# Designing a minibinder against a DUF4404 protein

A glutamine sits at the heart of this site, on a helix between a patch of leucines and a stretch rich in acidic side chains. It belongs to a DUF4404 domain-containing protein from Gammaproteobacteria, approached here with a 93-residue helical minibinder. All structures and outcomes below come from computation, and none has been checked in the lab.

Target: MLPKEKIKGLISELHEKLSATDSSPEQDLLMAQLQAQLDSWEGPKPANGDIKDVVQELLEELEEKHPKAARVMLEILESLGHLGL

Starting binder: MELVRLFERKVDAYLERLEEIAEGNEEARRRARRLERILRREVRVAFEIYNGDLSEEEKARYLLAQLEALDRIKEYIEEIVEEERERRRRRRS

Computed backbone of the complex, before any changes:
């Protein structure tokens, strides 16, 4: 499985885990940015580190409130690390 | 490019508002810097989506959802500014 395909699945799972909860405006913007970065990802690696930065900022926002979502975010960061991010 | 210019104008106004609290409470300053990074990224991402290969329908959905989130961000920024004003009234900065 390509790392991009794994990351797509993890992002989909993240959306699911967060869909039933109230969200802050900051969370909403970050989730939309994350999806946009994924949608615009061409080639084997993301063009820049924005996708990693967005995930890290989501983790900071949600780590305590959403521990299951936080674990998905950590998996995303690990997979991005395998791409050299 | 009409929606992207709207994003730019809103972001510029929000960044100006956030500068008013940059020297305030450390927590407020940290939140303002985080929001600044998010807002500047929003402009870059909006340009990338607008110029990219997504369908016009997909572009419109993204940009409209982001505009709604940005409007909520305005309210959030004003809360941060008000919190900093109250802190300053109780203590010297």
């Amino acid at each position: 499985m390509l790392p991009k395909e794994k990351i797509k699945g993890l992002i989909s799972e993240l959306h699911e885990k967060l869909s039933a909860t109230d969200s802050s405006p900051e969370q909403d913007l970050l989730m939309a940015q994350l999806q946009a970065q994924l949608d615009s990802w061409e080639g084997p690696k993301p063009a820049n580190g924005d996708i990693k930065d967005v995930v890290q900022e989501l983790l900071e926002e949600l780590e305590e409130k959403h521990p299951k979502a936080a674990r998905v975010m950590l998996e995303i960061l690990e997979s991005l690390g395998h791409l050299g991010l | 490019m009409e929606l992207v210019r709207l994003f730019e104008r809103k972001v510029d106004a929000y960044l100006e508002r956030l500068e008013e609290i940059a020297e305030g409470n450390e927590e407020a300053r940290r939140r303002a810097r985080r929001l600044e990074r998010i807002l500047r990224r929003e402009v870059r991402v909006a340009f990338e989506i607008y110029n990219g290969d997504l369908s016009e329908e997909e572009k419109a959905r993204y940009l409209l959802a982001q505009l709604e989130a940005l409007d909520r961000i305005k309210e959030y920024i004003e809360e941060i500014v008000e919190e900093e004003r109250e802190r300053r009234r109780r203590r010297r900065s």

The binder's second helix runs past that glutamine, the target's Gln33, while its third covers the target's Pro25 and Leu29. Every substitution is in the binder, and each mutant is built on and compared with the best design so far, the incumbent.

## Isoleucine in place of Val45

What does one extra carbon do on the second helix?

Prediction: It stabilizes the complex, and the mutant becomes the incumbent. Valine only grazes the target's Ala36 and Gln37, whereas isoleucine rests against Gln33 and Gln37, probably filling space valine cannot reach.

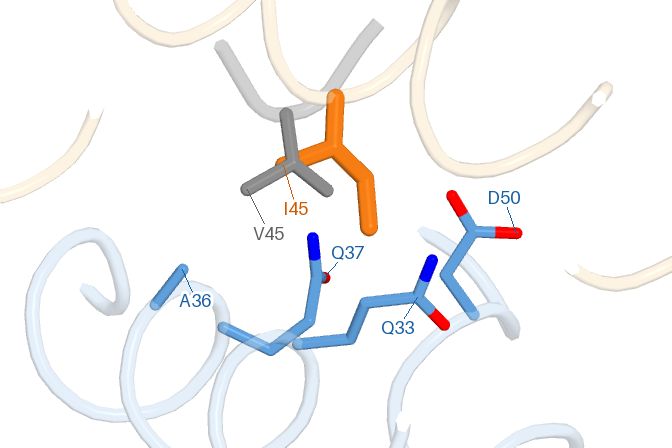
Isoleucine in place of Val45 near the target's Gln33, Ala36 and Gln37, with the old side chain gray, the new one orange and target residues blue. The close-ups each come from a single predicted structure, whose polar contacts are dashed; only those that persist from model to model count as bonds in the text.

## Glutamine in place of Arg34, valine of Leu35 and Ile38, arginine of Leu70

How do these four fare together?

Prediction: The complex is strongly destabilized, with no reliable pose. In the incumbent, Arg34 pairs with the target's Glu26 and Glu60, Leu35 touches Glu26, and Ile38 covers Leu29 and Leu30. Lost charge and bulk could both matter, as could Leu70, although it has no stable target contact.

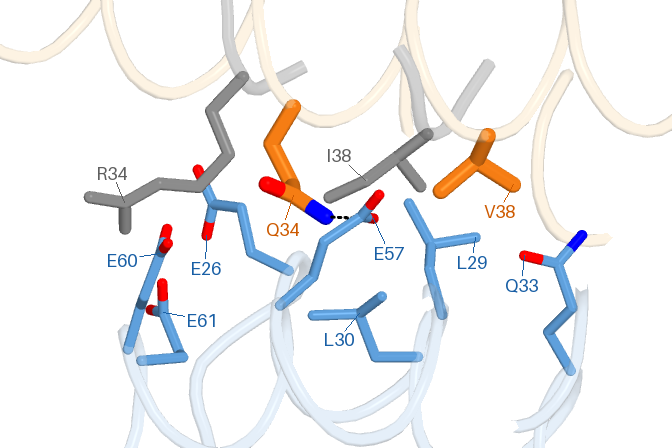
Valine in place of Ile38 and glutamine in place of Arg34, near the target's Glu26, Leu29, Leu30 and Glu60.

## Histidine in place of Asp53

Does a loop substitution matter?

Prediction: This one stabilizes the complex and is kept. Aspartate lies close to the target's Glu42, so removing its negative charge plausibly relieves repulsion. Histidine makes no lasting contact itself, while the binder's Tyr62 trades the target's Ala36 for a hydrogen bond to Asp39.

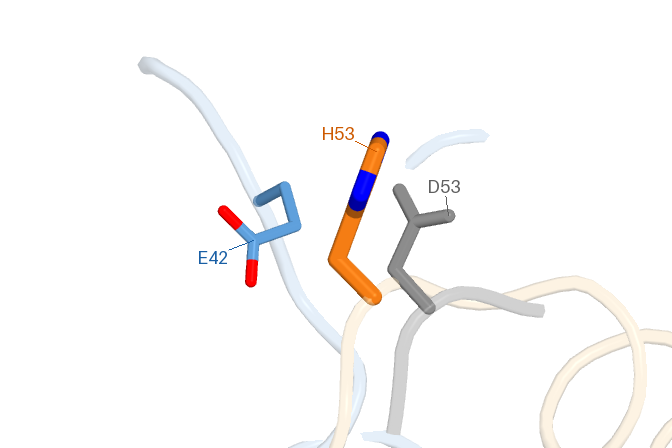
Histidine in place of Asp53, with the target's Glu42.

## Methionine in place of Ala69

What about a longer side chain on the third helix?

Prediction: Stability is essentially unchanged, so the incumbent stays. Alanine skims the target's Leu29 and Ala32, and methionine lies against Asp28 and Leu29. The added contact brings no evident benefit.

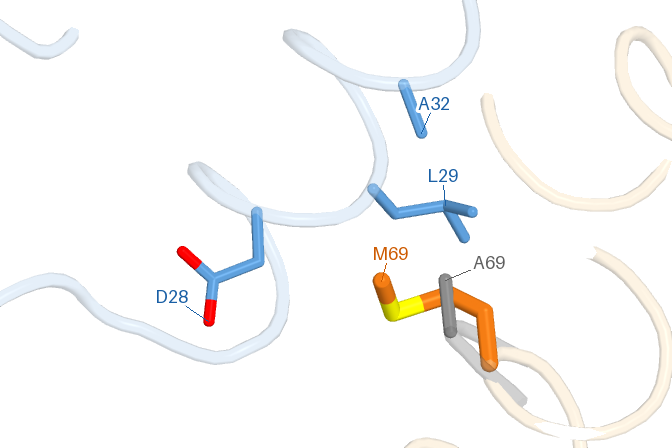
Methionine in place of Ala69, near the target's Asp28, Leu29 and Ala32.

## Isoleucine in place of Leu35 and Ala69, phenylalanine of Gln66 and Tyr76

What comes of this hydrophobic set?

Prediction: It greatly destabilizes the complex, leaving no dependable pose. The original residues line the target's Pro25, Glu26, Leu29 and Ala32. Bulkier groups at binder positions 66 and 69 might crowd that surface, but no substitution can be singled out.

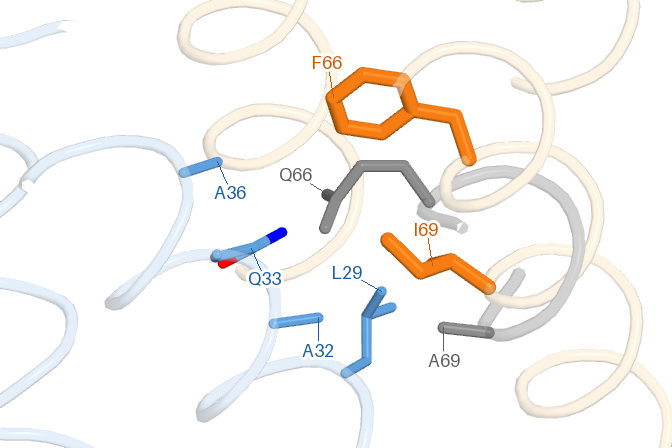
Isoleucine in place of Ala69 and phenylalanine in place of Gln66, overlaid on the incumbent's pose near the target's Leu29 and Ala32.

## Arginine in place of Glu42

What happens when this second-helix charge is reversed?

Prediction: Stability falls sharply, and the model cannot place the binder with confidence. The binder's Glu42 touches the target's Leu29, which hardly explains so large an effect. Its charge may help balance the binder's nearby arginines.

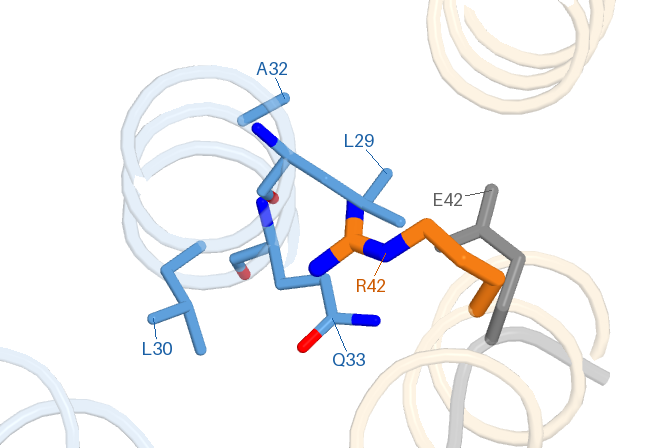
Arginine in place of Glu42, overlaid on the incumbent's pose near the target's Leu29 and Gln33.

## Arginine in place of Glu48, methionine of Ala69, valine of Tyr76, alanine of Val81

How does a mutant spanning both helices fare?

Prediction: The complex is stabilized, and all four substitutions carry forward. Glu48 sits near the target's like-charged Asp50, and arginine turns that encounter into a salt bridge. Met69 meets the target's Ala32, Val76 keeps Pro25 while exchanging Glu26 for Leu29, and Ala81 stays off the interface. The pose shifts, pairing the binder's Arg31 with the target's Glu26. The charge reversal is an appealing explanation, but the credit belongs to the set.

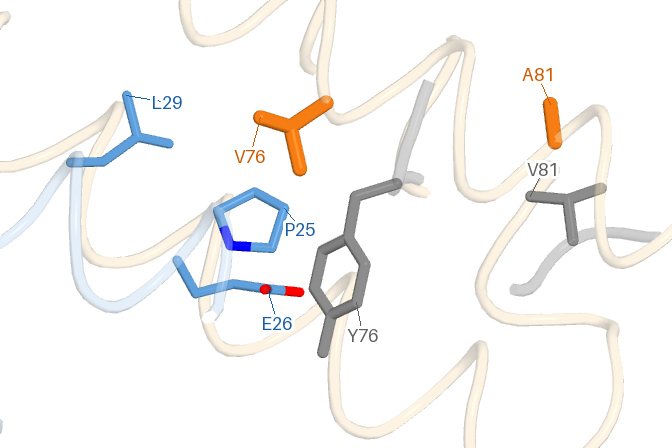
Valine in place of Tyr76 and alanine in place of Val81, with the target's Pro25, Glu26 and Leu29.

## Lysine in place of Arg44, tyrosine of Val76

What if tyrosine returns alongside a different basic residue?

Prediction: The pair heavily destabilizes the complex. Lysine preserves the salt bridge to the target's Asp50, while tyrosine swaps Leu29 for Glu26. The pose moves and the binder's Arg31 loses the target's Glu26. The large ring may be responsible, though lysine is not ruled out.

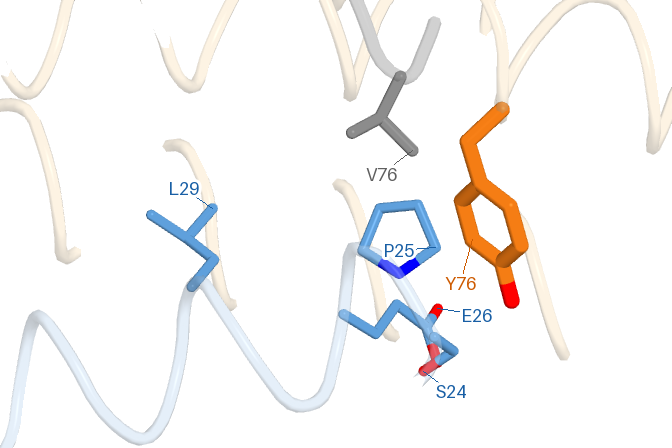
Tyrosine in place of Val76, near the target's Pro25, Glu26 and Leu29.

## Asparagine in place of Glu42

How does a shorter, neutral side chain do here?

Prediction: It destabilizes the complex. The binder's Glu42 now hydrogen-bonds to the target's Gln33, which asparagine scarcely reaches. Both length and charge may count.

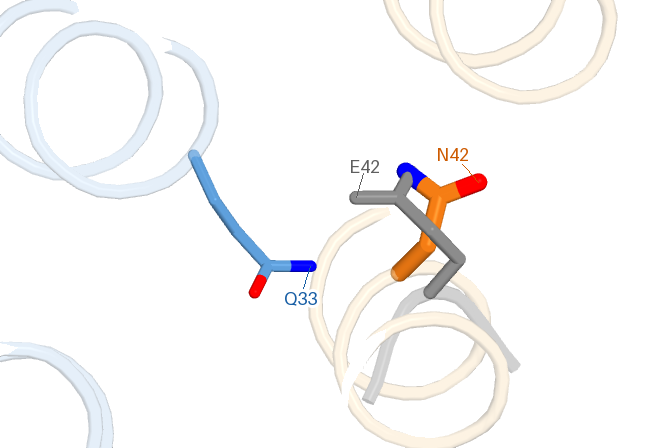
Asparagine in place of Glu42, beside the target's Gln33.

## Phenylalanine in place of Arg31, glutamine of Arg41, glutamate of Arg44, leucine of Ile73

What follows from replacing three arginines and an isoleucine?

Prediction: A large destabilization, with no credible pose. The arginines form salt bridges with the target's Glu26, Glu57 and Asp50, respectively, and Ile73 touches its Leu29. Removing those positive charges and adding an acid probably spoils the electrostatic match.

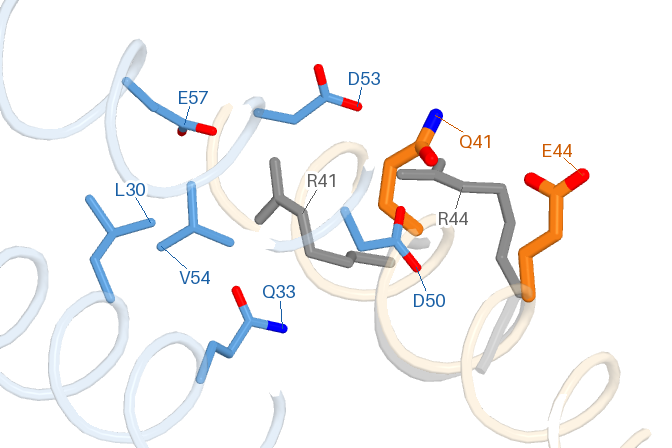
Glutamine in place of Arg41 and glutamate in place of Arg44, overlaid on the incumbent's pose near the target's Gln33, Asp50 and Glu57.

## Valine in place of Ile49, arginine of Gln66

What do these two do in combination?

Prediction: They stabilize the complex, giving a new incumbent. Neither old residue holds a steady contact, and of the new ones only Arg66 brushes the target, at Ala36. Elsewhere, the binder's Arg34 gains a salt bridge to the target's Glu60, while Arg48 loses its bridge to Asp50. The contacts offer no clear explanation.

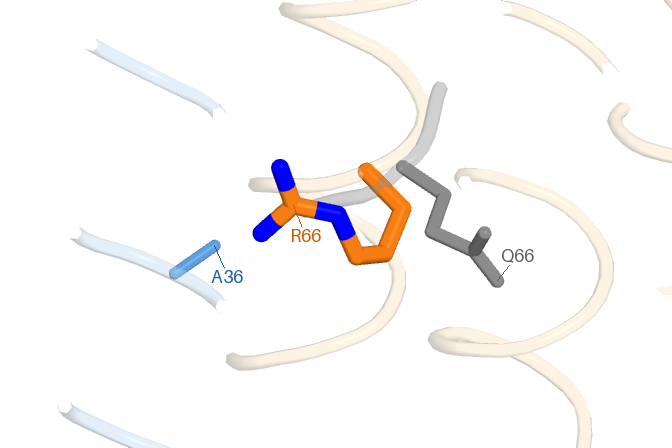
Arginine in place of Gln66, near the target's Ala36.

## Methionine in place of Leu18, lysine of Arg34 and Tyr50, leucine of Arg72

What is the effect of substitutions across all three helices?

Prediction: The mutant destabilizes the complex. Arg34 bridges the target's Glu57, Glu60 and Glu61, but lysine retains only Glu61. The other three positions make little or no contact either way. Arginine's broad charged tip may suit this cluster better, though that change is not isolated.

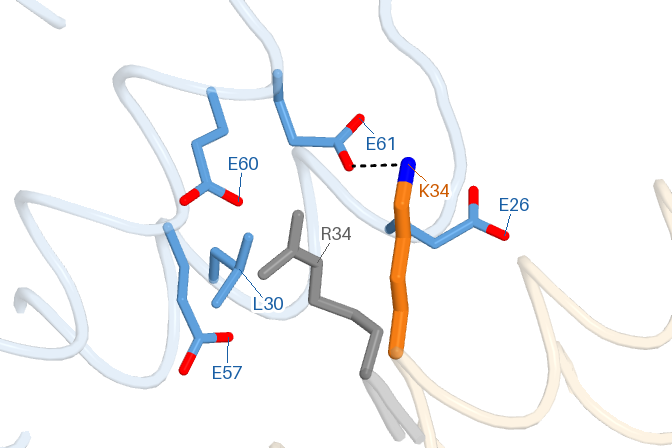
Lysine in place of Arg34, near the target's Glu57, Glu60 and Glu61.

## Lysine in place of Arg37

Are the two bases interchangeable one turn along?

Prediction: Stability barely moves, and the incumbent remains. Lysine still leans on the target's Glu57 but loses the salt bridge. That pairing may be dispensable because the binder's Arg34 and Arg41 engage the same acid.

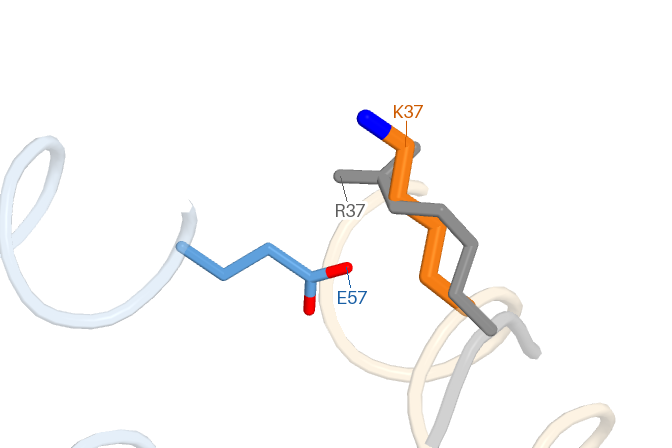
Lysine in place of Arg37, beside the target's Glu57.

## Lysine in place of Arg31, serine of Ile38, glutamate of Arg48, tyrosine of Arg66

How does this mixed set fare?

Prediction: It severely destabilizes the complex, and no convincing pose emerges. Serine offers little to cover the target's Leu29 and Leu30, and glutamate replaces an arginine now hydrogen-bonded to its Gln37 and Ser40. Either could hurt, as could the other two substitutions.

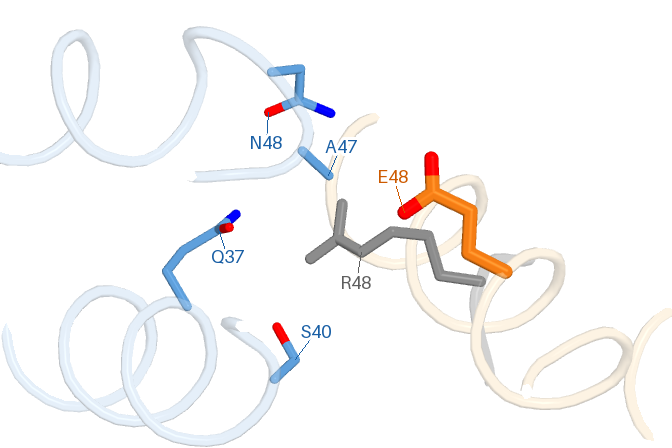
Glutamate in place of Arg48, overlaid on the incumbent's pose near the target's Gln37, Ser40 and Asn48.

## Alanine in place of Arg31

What does trimming one arginine do?

Prediction: The complex is far less stable, with no trustworthy pose. Alanine cannot form the salt bridge to the target's Glu26, suggesting that this pair anchors the current arrangement.

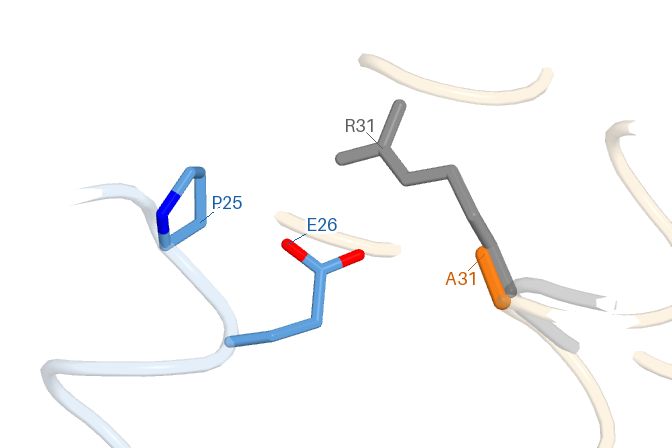
Alanine in place of Arg31, overlaid on the incumbent's pose near the target's Pro25 and Glu26.

## Arginine in place of Glu42, in the newer background

Does this reversal behave differently now?

Prediction: Again it strongly destabilizes the complex. Arginine keeps the hydrogen bond to the target's Gln33 and adds a salt bridge to Glu57, but the pose shifts, and the binder's Arg34 loses Glu57 while Arg30 loses the target's Glu61. Another positive charge seems to disturb the existing network.

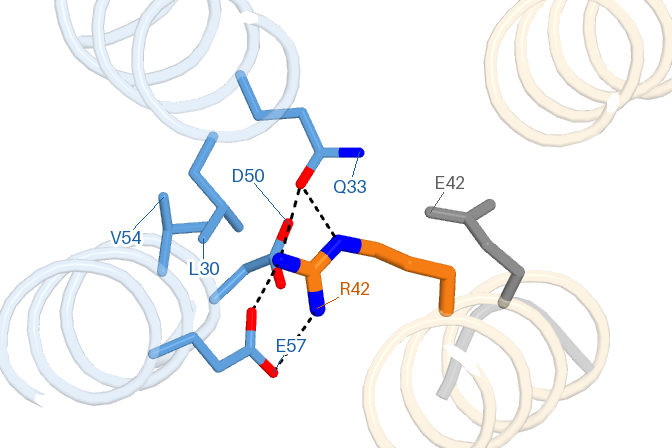
Arginine in place of Glu42, with the incumbent overlaid on the new pose near the target's Gln33 and Glu57.

## Methionine in place of Arg44

How does a long, uncharged side chain compare?

Prediction: It destabilizes the complex. Arginine both lies against and pairs with the target's Asp50, whereas methionine finds no steady partner. The binder's Arg48 takes over the bridge but gives up the target's Ser40, apparently an incomplete repair.

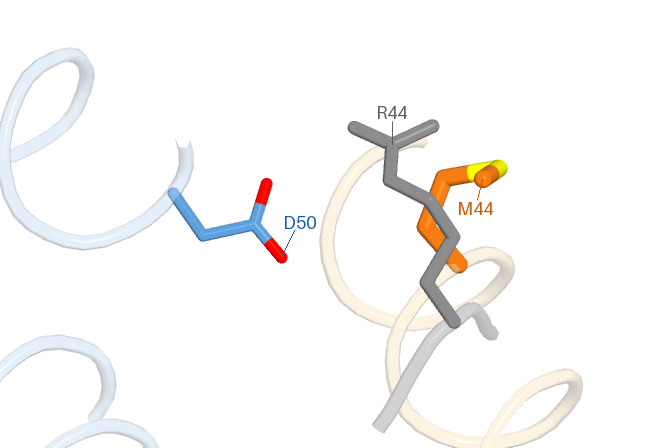
Methionine in place of Arg44, near the target's Asp50.

## What this target wants

The best design is the mutant that introduces Val49 and Arg66, and it also carries Ile45, Arg48, His53, Met69, Val76 and Ala81. It is predicted to form a much more stable complex than the starting binder, with a confidently modelled interface.

Final binder: MELVRLFERKVDAYLERLEEIAEGNEEARRRARRLERILRREVRIAFRVYNGHLSEEEKARYLLARLEMLDRIKEVIEEIAEEERERRRRRRS

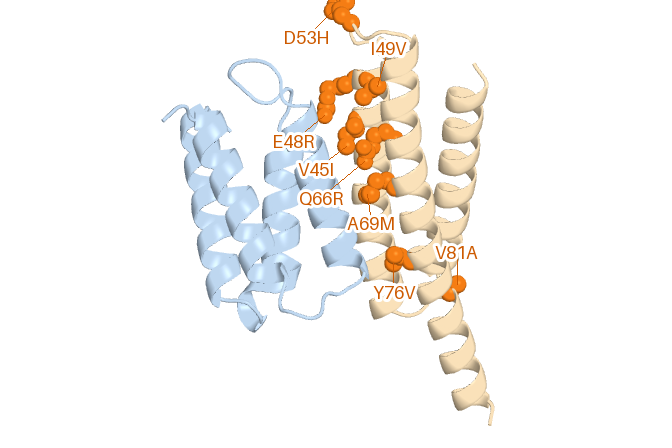
The final complex, with the target pale blue, the binder pale orange and side chains that differ from the start as orange spheres.

The predictions favor arginines along the second helix facing the target's acids: Arg31 for Glu26, Arg34 for Glu57, Glu60 and Glu61, Arg41 for Glu57, and Arg44 for Asp50. Single substitutions support Arg31 and Arg44, while position 37 tolerates lysine. Around the target's Gln33 and Gln37, the models prefer glutamate at binder position 42 and isoleucine at 45.

The target's Pro25, Leu29, Leu30 and Ala32 take aliphatic side chains, supplied by the binder's Ile38, Met69, Ile73 and Val76, though the evidence comes mostly from combined substitutions. The predictions argue against arginine or asparagine at binder position 42, an acid at 53 and uncharged replacements for Arg31 or Arg44. Less certainly, they also disfavor shrinking Ile38 or restoring tyrosine at 76.